Side-chain changes in an antibody Fv against an HNH nuclease domain-containing protein

The target is an HNH nuclease domain-containing protein: MPKTEEWLDCGPEFPGHQASSLGRIKNPKGKILTPRPHNGALRVDIGKRAVMVHDVILKTFSGNPPNLNYRVKHLNEDRTDNREENLMWAQRKASK

The starting Fv, numbered sequentially along its heavy (HC) and light (LC) chains, is: VH: EVQLVQSGAEVKKPGESLKISCKGSGYTSTDYFIAWVRQMPGKGLEWMGMIHLKYGATRYSPSFQGQVTISADKSITTAYLQWSSLKASDTAMYYCARFTLSVSNFEFYWGQGTLVTVSS VL: DIVMTQTPLSSPVTLGQPASISCRSSQSSNPAAAFRRLSWLQQRPGQPPRLLIYKASNRDSGVPDRFSGSGAGTDFTLKISRVEAEDVGVYYCMQLLGIQFTFGGGTKVEIK

Here is the predicted structure of the unmutated complex.
Amino acid sequence: MPKTEEWLDCGPEFPGHQASSLGRIKNPKGKILTPRPHNGALRVDIGKRAVMVHDVILKTFSGNPPNLNYRVKHLNEDRTDNREENLMWAQRKASK
Amino acid sequence: EVQLVQSGAEVKKPGESLKISCKGSGYTSTDYFIAWVRQMPGKGLEWMGMIHLKYGATRYSPSFQGQVTISADKSITTAYLQWSSLKASDTAMYYCARFTLSVSNFEFYWGQGTLVTVSS
Amino acid sequence: DIVMTQTPLSSPVTLGQPASISCRSSQSSNPAAAFRRLSWLQQRPGQPPRLLIYKASNRDSGVPDRFSGSGAGTDFTLKISRVEAEDVGVYYCMQLLGIQFTFGGGTKVEIK
């Protein structure tokens, strides 16, 4: 079956913005934001903040992580694939 | 039709190891999560953790982190729940459930349960 | 951690009368996500859980229309318009938000 793009309000952290299940972000005027590359992932500006697209999408669809020891994991390891179904919170692995 | 078939009931003694299974059928895709859920006698449902069958990504409930191991063999569409040393307090019904993170194509199926009894 | 608070603990009802079960999520950072990820389960005596409602208000296939779900903010309600004998069991709200599945404590529905 074809995948349907679903839009949710991003909530109070990103007022007036919506996020889509396919990894897009829409501002209060209805404009879909154009992301830019940053360290192998995608970033957008929301107000005065530069934020990672995967953070906006995952917070919007799954809520906030419990603490700062969590980061976004892309299940297929493509860090530009920000579909809801490809993102989950994962505990940061200690490097040393 | 999608089915989750769990391994049979177990009667064990404290200190023994155990690995129970949850096998999916009626689907060829492995692009889903399997959750493990404990239900102690007369009690409610408790999430233990989950694994993505295709990618192997796991997540444990804080209450169960370090207490059990969740694993999968995607070649036979099977997830596992494993204890290295059972306790009497592990006596419970254990369910697996299948789901995806996308609710647009929401699928949520339960296995029949595996009763684990741990007693001296 | 997210806590799902479910009331009442027990709901004895007269056959044919309505029942109403409430669930409150401690998650408040995005009410739209909370609503979208809220499900209701039914567990009849001796059986595994069964999905009744997903996305707070959508009945799963084969679920009778006497079951309905609703919600606002982080407060959700399951209603049974006319309780039948087969509705006896324990009902759980459930949510996948943040990093975990969270279940409510359950509400036992029984015929009085």

All structures and binding outcomes here are computed predictions, and none comes from a measurement.

The first variant, HC Y55->R in CDR-H2, is predicted to weaken binding greatly. Tyrosine lies against target L75 and N76, and arginine reaches the same residues, so the contacts alone do not explain the drop. A flat aromatic ring may cover the leucine better than a flexible, charged side chain can. The starting design remains the parent sequence, on which the next variant is built.

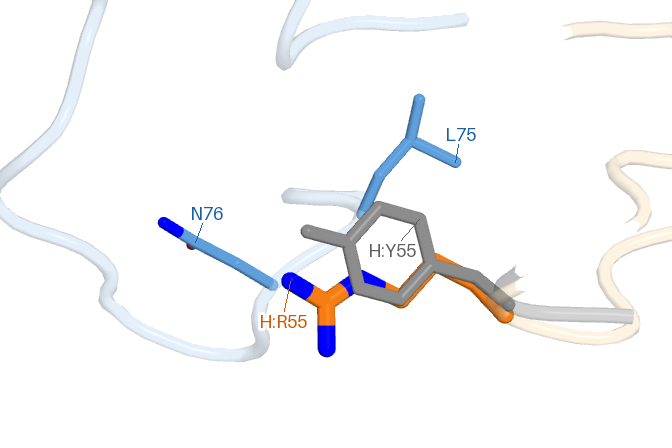
HC Y55->R beside target L75 and N76, with the old side chain gray, the new one orange and target residues blue. These views use one predicted model apiece and draw its polar contacts as dashes; a bond that most other predictions lack is treated as absent in the text.

LC A32->E in CDR-L1 leaves predicted affinity about level and is not kept. Alanine only grazes target L8, whereas glutamate rests against it and hydrogen bonds to the target D9 backbone. LC S29 also gains a bond to the target N64 backbone. However, the new carboxylate sits near that of D9, and repulsion may cancel these gains.

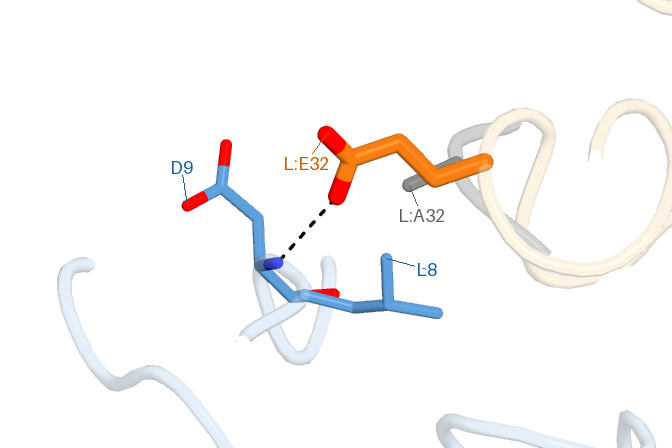
LC A32->E with target L8 and D9.

The calculation disfavors HC F33->I/LC R36->Q. In CDR-H1, phenylalanine covers target L75 and M88, while isoleucine finds no lasting partner. In CDR-L1, glutamine retains the arginine's contact with target L8 but gives up target F61 and the salt bridges to E6 and E84. HC A57 also leaves target K73. Either change could be responsible, and both are dropped.

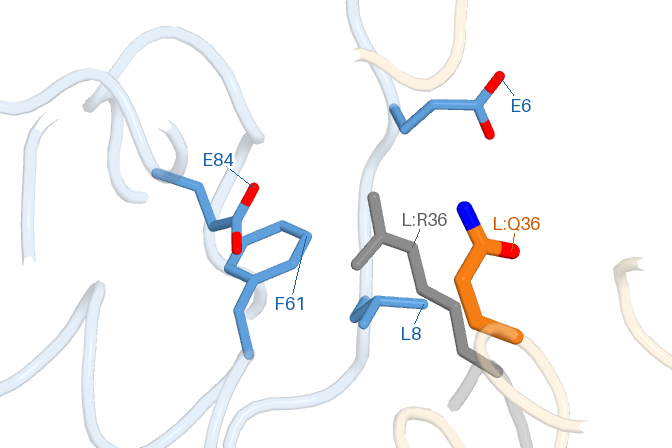
LC R36->Q with target E6, L8, F61 and E84.

With HC S102->Y/LC I99->Y, predicted binding is essentially unchanged, and the parent sequence stands. The CDR-H3 tyrosine leans on target E85, which serine hardly reaches. The CDR-L3 tyrosine abandons the isoleucine's nonpolar contacts with target P66, Y70 and W89, instead meeting L87 and M88 and hydrogen bonding to the backbone of E84, E85 and L87. The exchange appears roughly even.

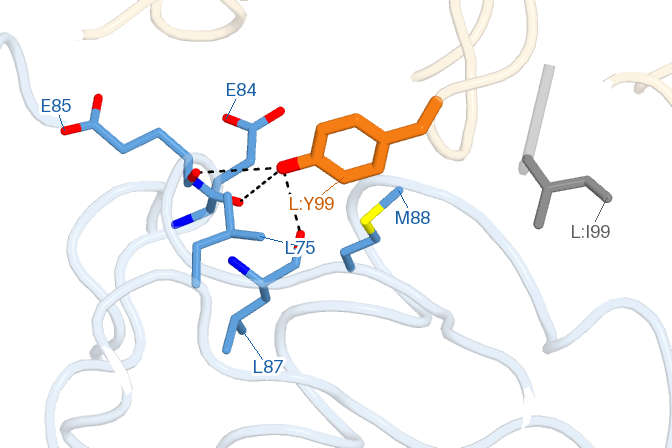
LC I99->Y, with the old binder laid onto the new pose, near target E84, E85, L87 and M88.

LC R36->T is predicted to strengthen binding and enters the parent sequence. Threonine keeps only the target L8 contact, surrendering the salt bridges to target E6 and E84. Meanwhile CDR-H3 engages: HC S102 hydrogen bonds to target E85, and HC V103 settles against target F61 and bonds through its backbone to E84. The long arginine plausibly occupied room that this loop uses better. Since those salt bridges can be spared, HC F33->I becomes the likelier cause of the earlier loss, although glutamine need not behave like threonine.

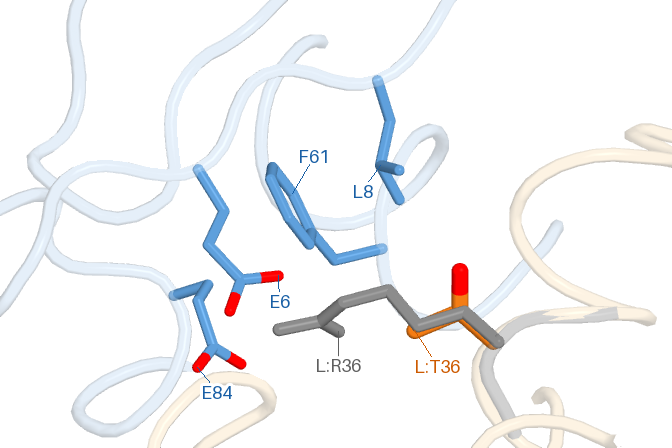
LC R36->T with target E6, L8, F61 and E84.

LC S29->T in CDR-L1 makes little difference to the calculation and is set aside. Serine only skims target P12, G63 and N64, and threonine holds no stable contact, so this position seems peripheral. HC L101 also parts from target E85, at no evident cost.

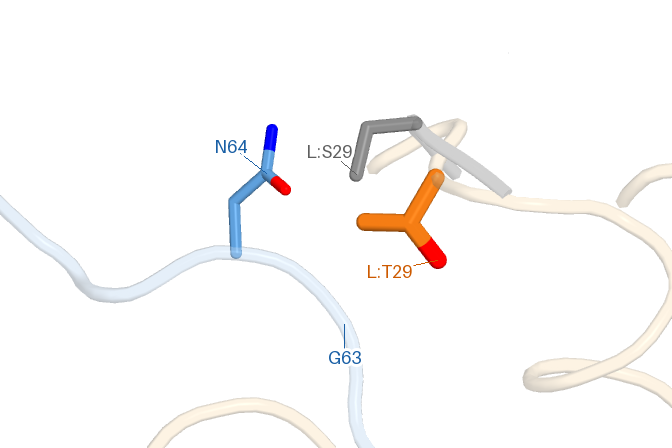
LC S29->T near target G63 and N64.

Predicted affinity rises with LC A32->E/LC I99->N, and both changes carry forward. Glutamate adds contact with target D9, including a backbone hydrogen bond, despite their like charges. Asparagine trades the isoleucine's nonpolar contacts for one with target M88 and a hydrogen bond to the W89 backbone. HC R59 and LC Q100 take over target Y70 and P66, respectively, and LC N30 bonds to the target N64 backbone, though some packing elsewhere is lost. The glutamate alone was neutral in an earlier parent sequence, which points toward the asparagine or the combination.

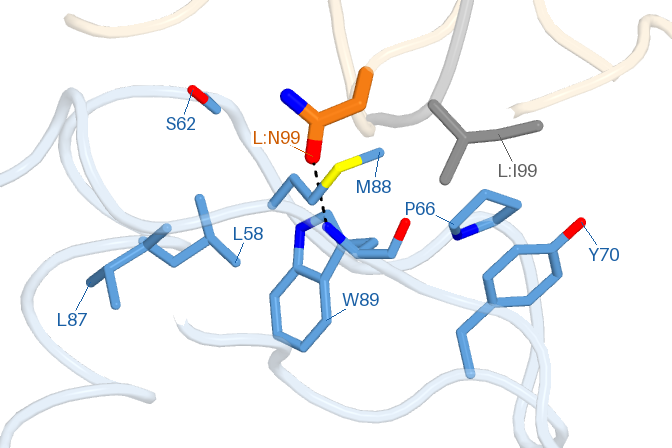
LC I99->N among target P66, Y70, M88 and W89.

LC N30->D/LC R37->Y, both in CDR-L1, is predicted to destabilize the complex and is discarded. Aspartate loses the asparagine's bond to the target N64 backbone. Tyrosine replaces neither the arginine's salt bridge with target E84 nor its hydrogen bonds to S62 and the F61 backbone. Both changes also make the loop more negative, which probably suits this acidic surface poorly.

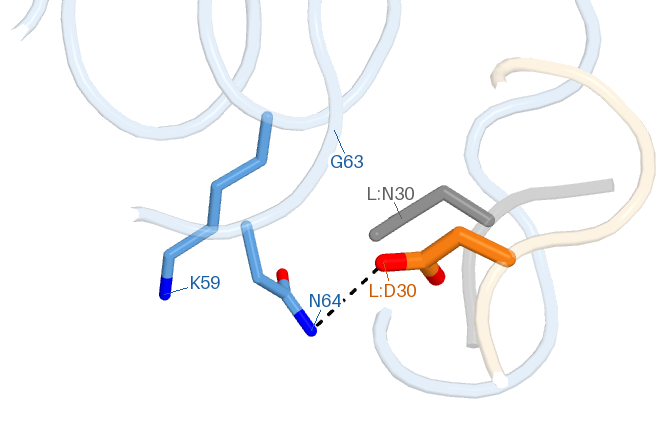
LC N30->D with target K59, G63 and N64.

HC N105->D/LC F35->R/LC G98->S is predicted to boost binding and becomes the parent sequence. In CDR-H3, aspartate forms a salt bridge with target K3, where asparagine had no regular partner. In CDR-L3, serine preserves the glycine's main-chain bond to target S62, while adding a bond to the N64 backbone and contact with P66. The CDR-L1 arginine merely brushes target L8, replacing a phenylalanine that made no lasting contact. Aspartate and serine look like the contributors, but neither is tested alone.

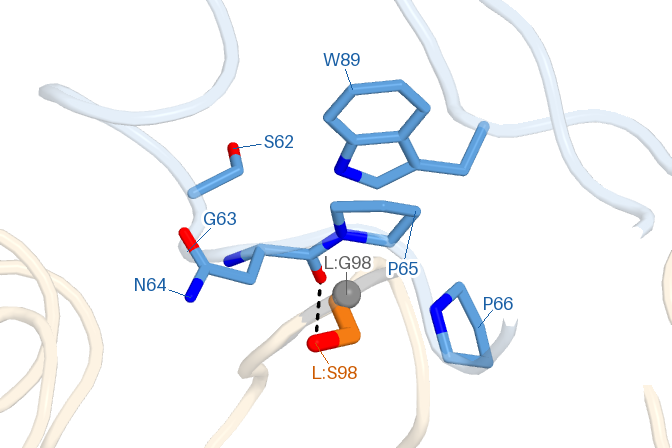
LC G98->S beside target S62, N64 and P66.

Predicted affinity falls with LC N30->G/LC E32->D/LC R37->I, which is not adopted. All these positions disengage. Glycine loses the bonds to target K59 and N64, the shorter acid leaves target L8 and D9, and isoleucine cannot reproduce the arginine's polar links to target F61, S62 and E84. HC S102 also releases target E85, so the disturbance seems to spread beyond CDR-L1.

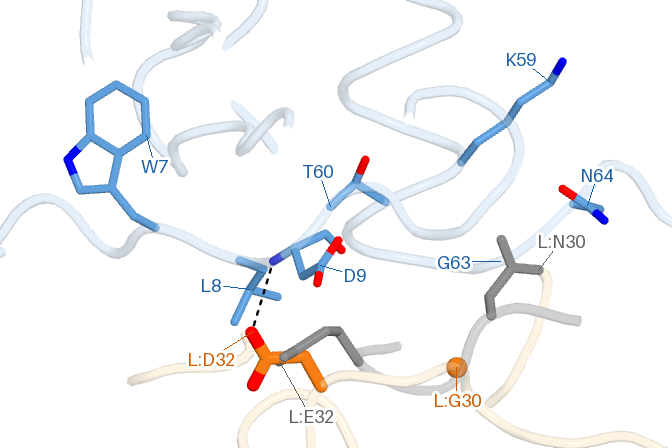
LC E32->D/LC N30->G with target L8, D9, K59, G63 and N64.

LC N99->Q is neither favored nor disfavored by the calculation, so asparagine stays. The longer amide keeps the target M88 contact and the W89 backbone bond, and adds contact with target S62 and a bond to the L87 backbone. The interactions that both amides share may already supply what this site can offer.

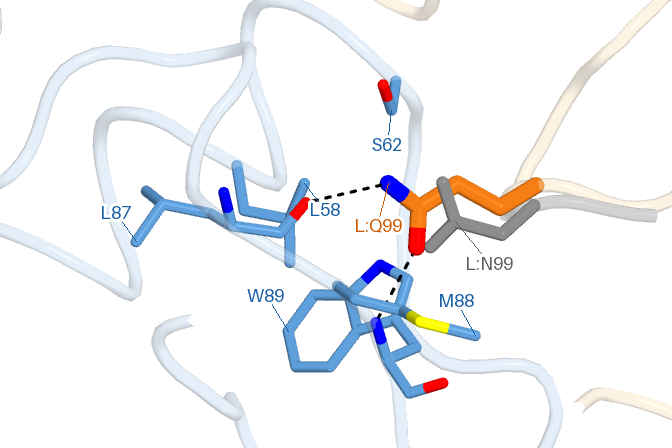
LC N99->Q with target S62, L87, M88 and W89.

HC Y55->T/LC N30->Q/LC E32->K is predicted to diminish binding and is dropped. Threonine loses most of the ring's contact with target L75 and N76. Glutamine still bonds to target N64, but no longer to the backbone there or at K59. Lysine turns the like-charge pairing with target D9 into a salt bridge, yet leaves L8. Given the first variant, losing the tyrosine is a reasonable suspect, though its share cannot be separated.

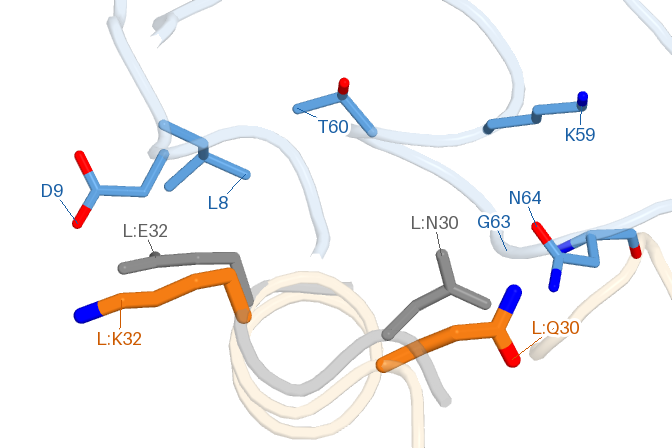
LC N30->Q/LC E32->K with target L8, D9, K59 and N64.

HC F33->Y/HC M50->D/LC L96->Q is disfavored by the calculation, leaving the parent sequence in place. Tyrosine makes only glancing contact with target L75 and M88, which phenylalanine covers. The other changes remove faint contacts with target M88 and S62, and HC R59 loses its hold on target Y70 and the W89 backbone. Each change adds polarity, which may be costly around this largely nonpolar patch.

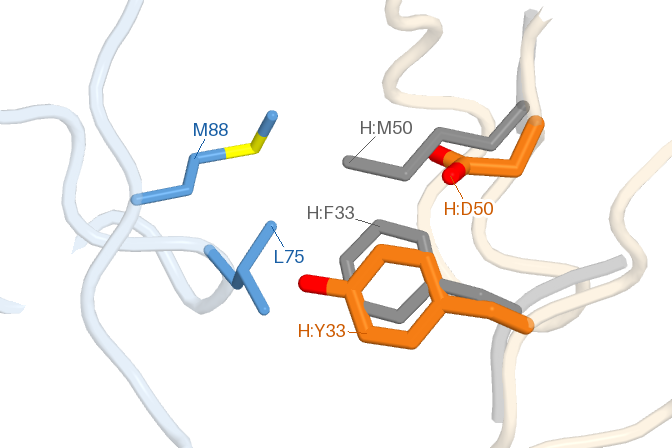
HC F33->Y/HC M50->D with target L75 and M88.

For HC H52->L/HC S102->K, predicted affinity falls, and neither change is kept. Leucine in CDR-H2 meets target L75 more fully than histidine does. Lysine stays against target E85, but loses the serine's hydrogen bond and forms no salt bridge in return. Elsewhere, HC F33, HC A57 and HC D105 separate from target L75, K73 and K3, respectively. Placing opposite charges side by side apparently achieves little without suitable geometry.

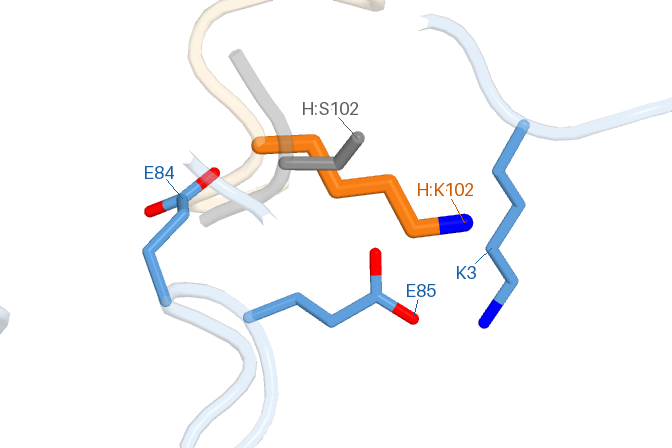
HC S102->K with target K3, E84 and E85.

LC N30->L holds predicted binding about steady and is not carried forward. Leucine remains against target G63 but cannot make the asparagine's hydrogen bonds to K59 and N64, while HC H52 gains contact with target L75. Those bonds therefore seem dispensable, which suggests that losing LC R37 mattered more in the variants that changed both positions.

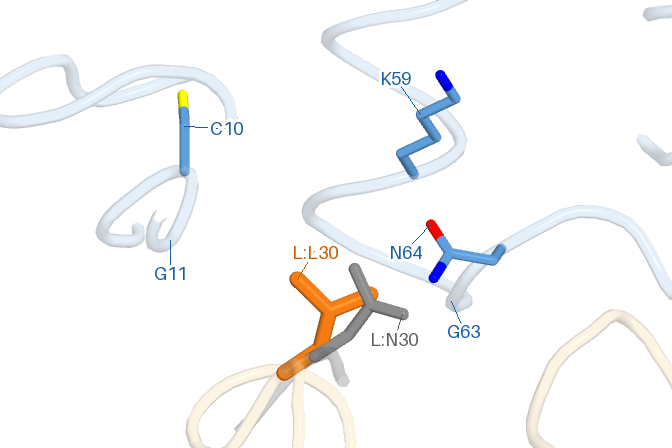
LC N30->L near target K59, G63 and N64.

The pair LC E32->Q/LC N99->G is predicted to weaken binding and is rejected. Glutamine keeps contact with target L8 and D9, removes the like charge and bonds to the D9 backbone, all of which looks harmless. Glycine forfeits target M88 and the W89 backbone bond, and neighboring LC Q100 slips off target P66. The contacts thus implicate glycine, which may also loosen CDR-L3, although it is not tested alone.

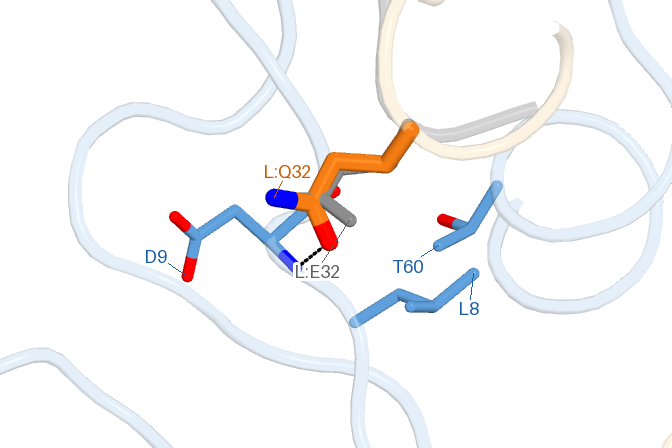
LC E32->Q with target L8, D9 and T60.

The calculation is largely indifferent to HC V103->S/LC N30->Q/LC N99->T, so the parent sequence stays. Serine loses the valine's packing against target E6, F61 and E84, but keeps the backbone bond to E84 and bonds to it through the side chain too. Glutamine touches target K59 and G63 without the asparagine's hydrogen bonds. Threonine preserves the target M88 contact and W89 backbone bond. New backbone bonds to target S62 may help offset the loss of HC S102 from target E85.

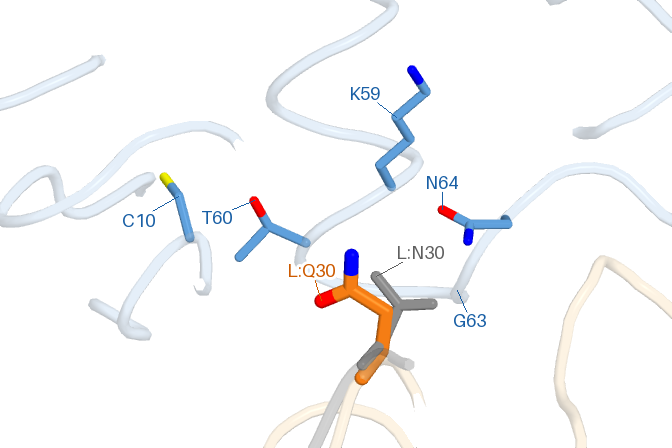
LC N30->Q with target K59, T60, G63 and N64.

Predicted affinity hardly moves with LC N30->M/LC L97->I, which is not retained. Methionine lies along target K59 and G63, again suggesting that the asparagine's hydrogen bonds are optional. In CDR-L3, isoleucine stays at the fringe of target S62 and G63, just as leucine does.

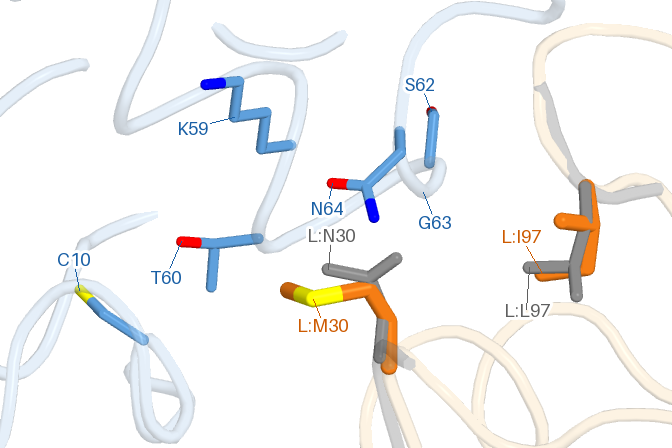
LC N30->M/LC L97->I with target K59, S62, G63 and N64.

The best design carries HC N105->D/LC A32->E/LC F35->R/LC R36->T/LC G98->S/LC I99->N. The calculation strongly favors it over the start and models its interface with confidence. Its sequence is: VH: EVQLVQSGAEVKKPGESLKISCKGSGYTSTDYFIAWVRQMPGKGLEWMGMIHLKYGATRYSPSFQGQVTISADKSITTAYLQWSSLKASDTAMYYCARFTLSVSDFEFYWGQGTLVTVSS VL: DIVMTQTPLSSPVTLGQPASISCRSSQSSNPEAARTRLSWLQQRPGQPPRLLIYKASNRDSGVPDRFSGSGAGTDFTLKISRVEAEDVGVYYCMQLLSNQFTFGGGTKVEIK

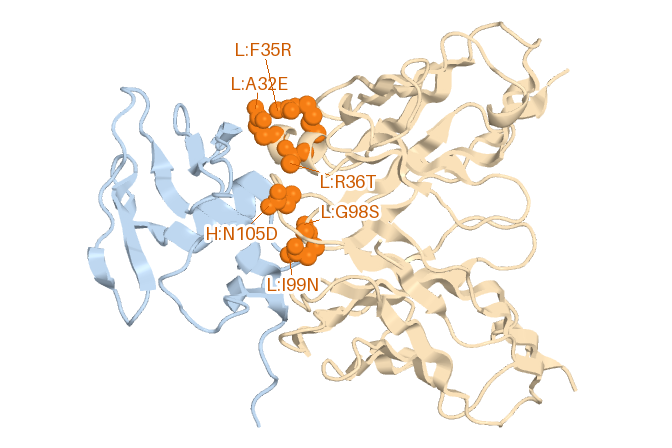
The whole final complex, with the target pale blue, the binder pale orange and side chains that differ from the start as orange spheres.

The predictions favor a binder that covers target L75, N76 and M88 with aromatic rings, specifically HC F33 and HC Y55. They also favor LC R37 linking target F61, S62 and E84, next to a compact LC T36 that appears to let HC S102 and HC V103 reach target E85 and E84. At LC position 99, asparagine, glutamine and threonine all appear suitable, each touching target M88 and bonding to the W89 backbone. A small hydrogen-bonding side chain at LC position 98 and an acid at HC position 105, facing target K3, belong to a favored combination, though their separate worth is unknown.

By the same predictions, LC position 30 accepts leucine, methionine or glutamine, and LC position 29 shows little to gain. The clearest things to avoid are arginine at HC position 55 and at LC position 36. Variants with several changes also argue against replacing LC R37, adding polarity around HC F33, and placing glycine at LC position 99 or lysine at HC position 102. Overall, the calculation seems to reward side chains that fit and let neighboring loops engage more than it rewards any added salt bridge or hydrogen bond for its own sake.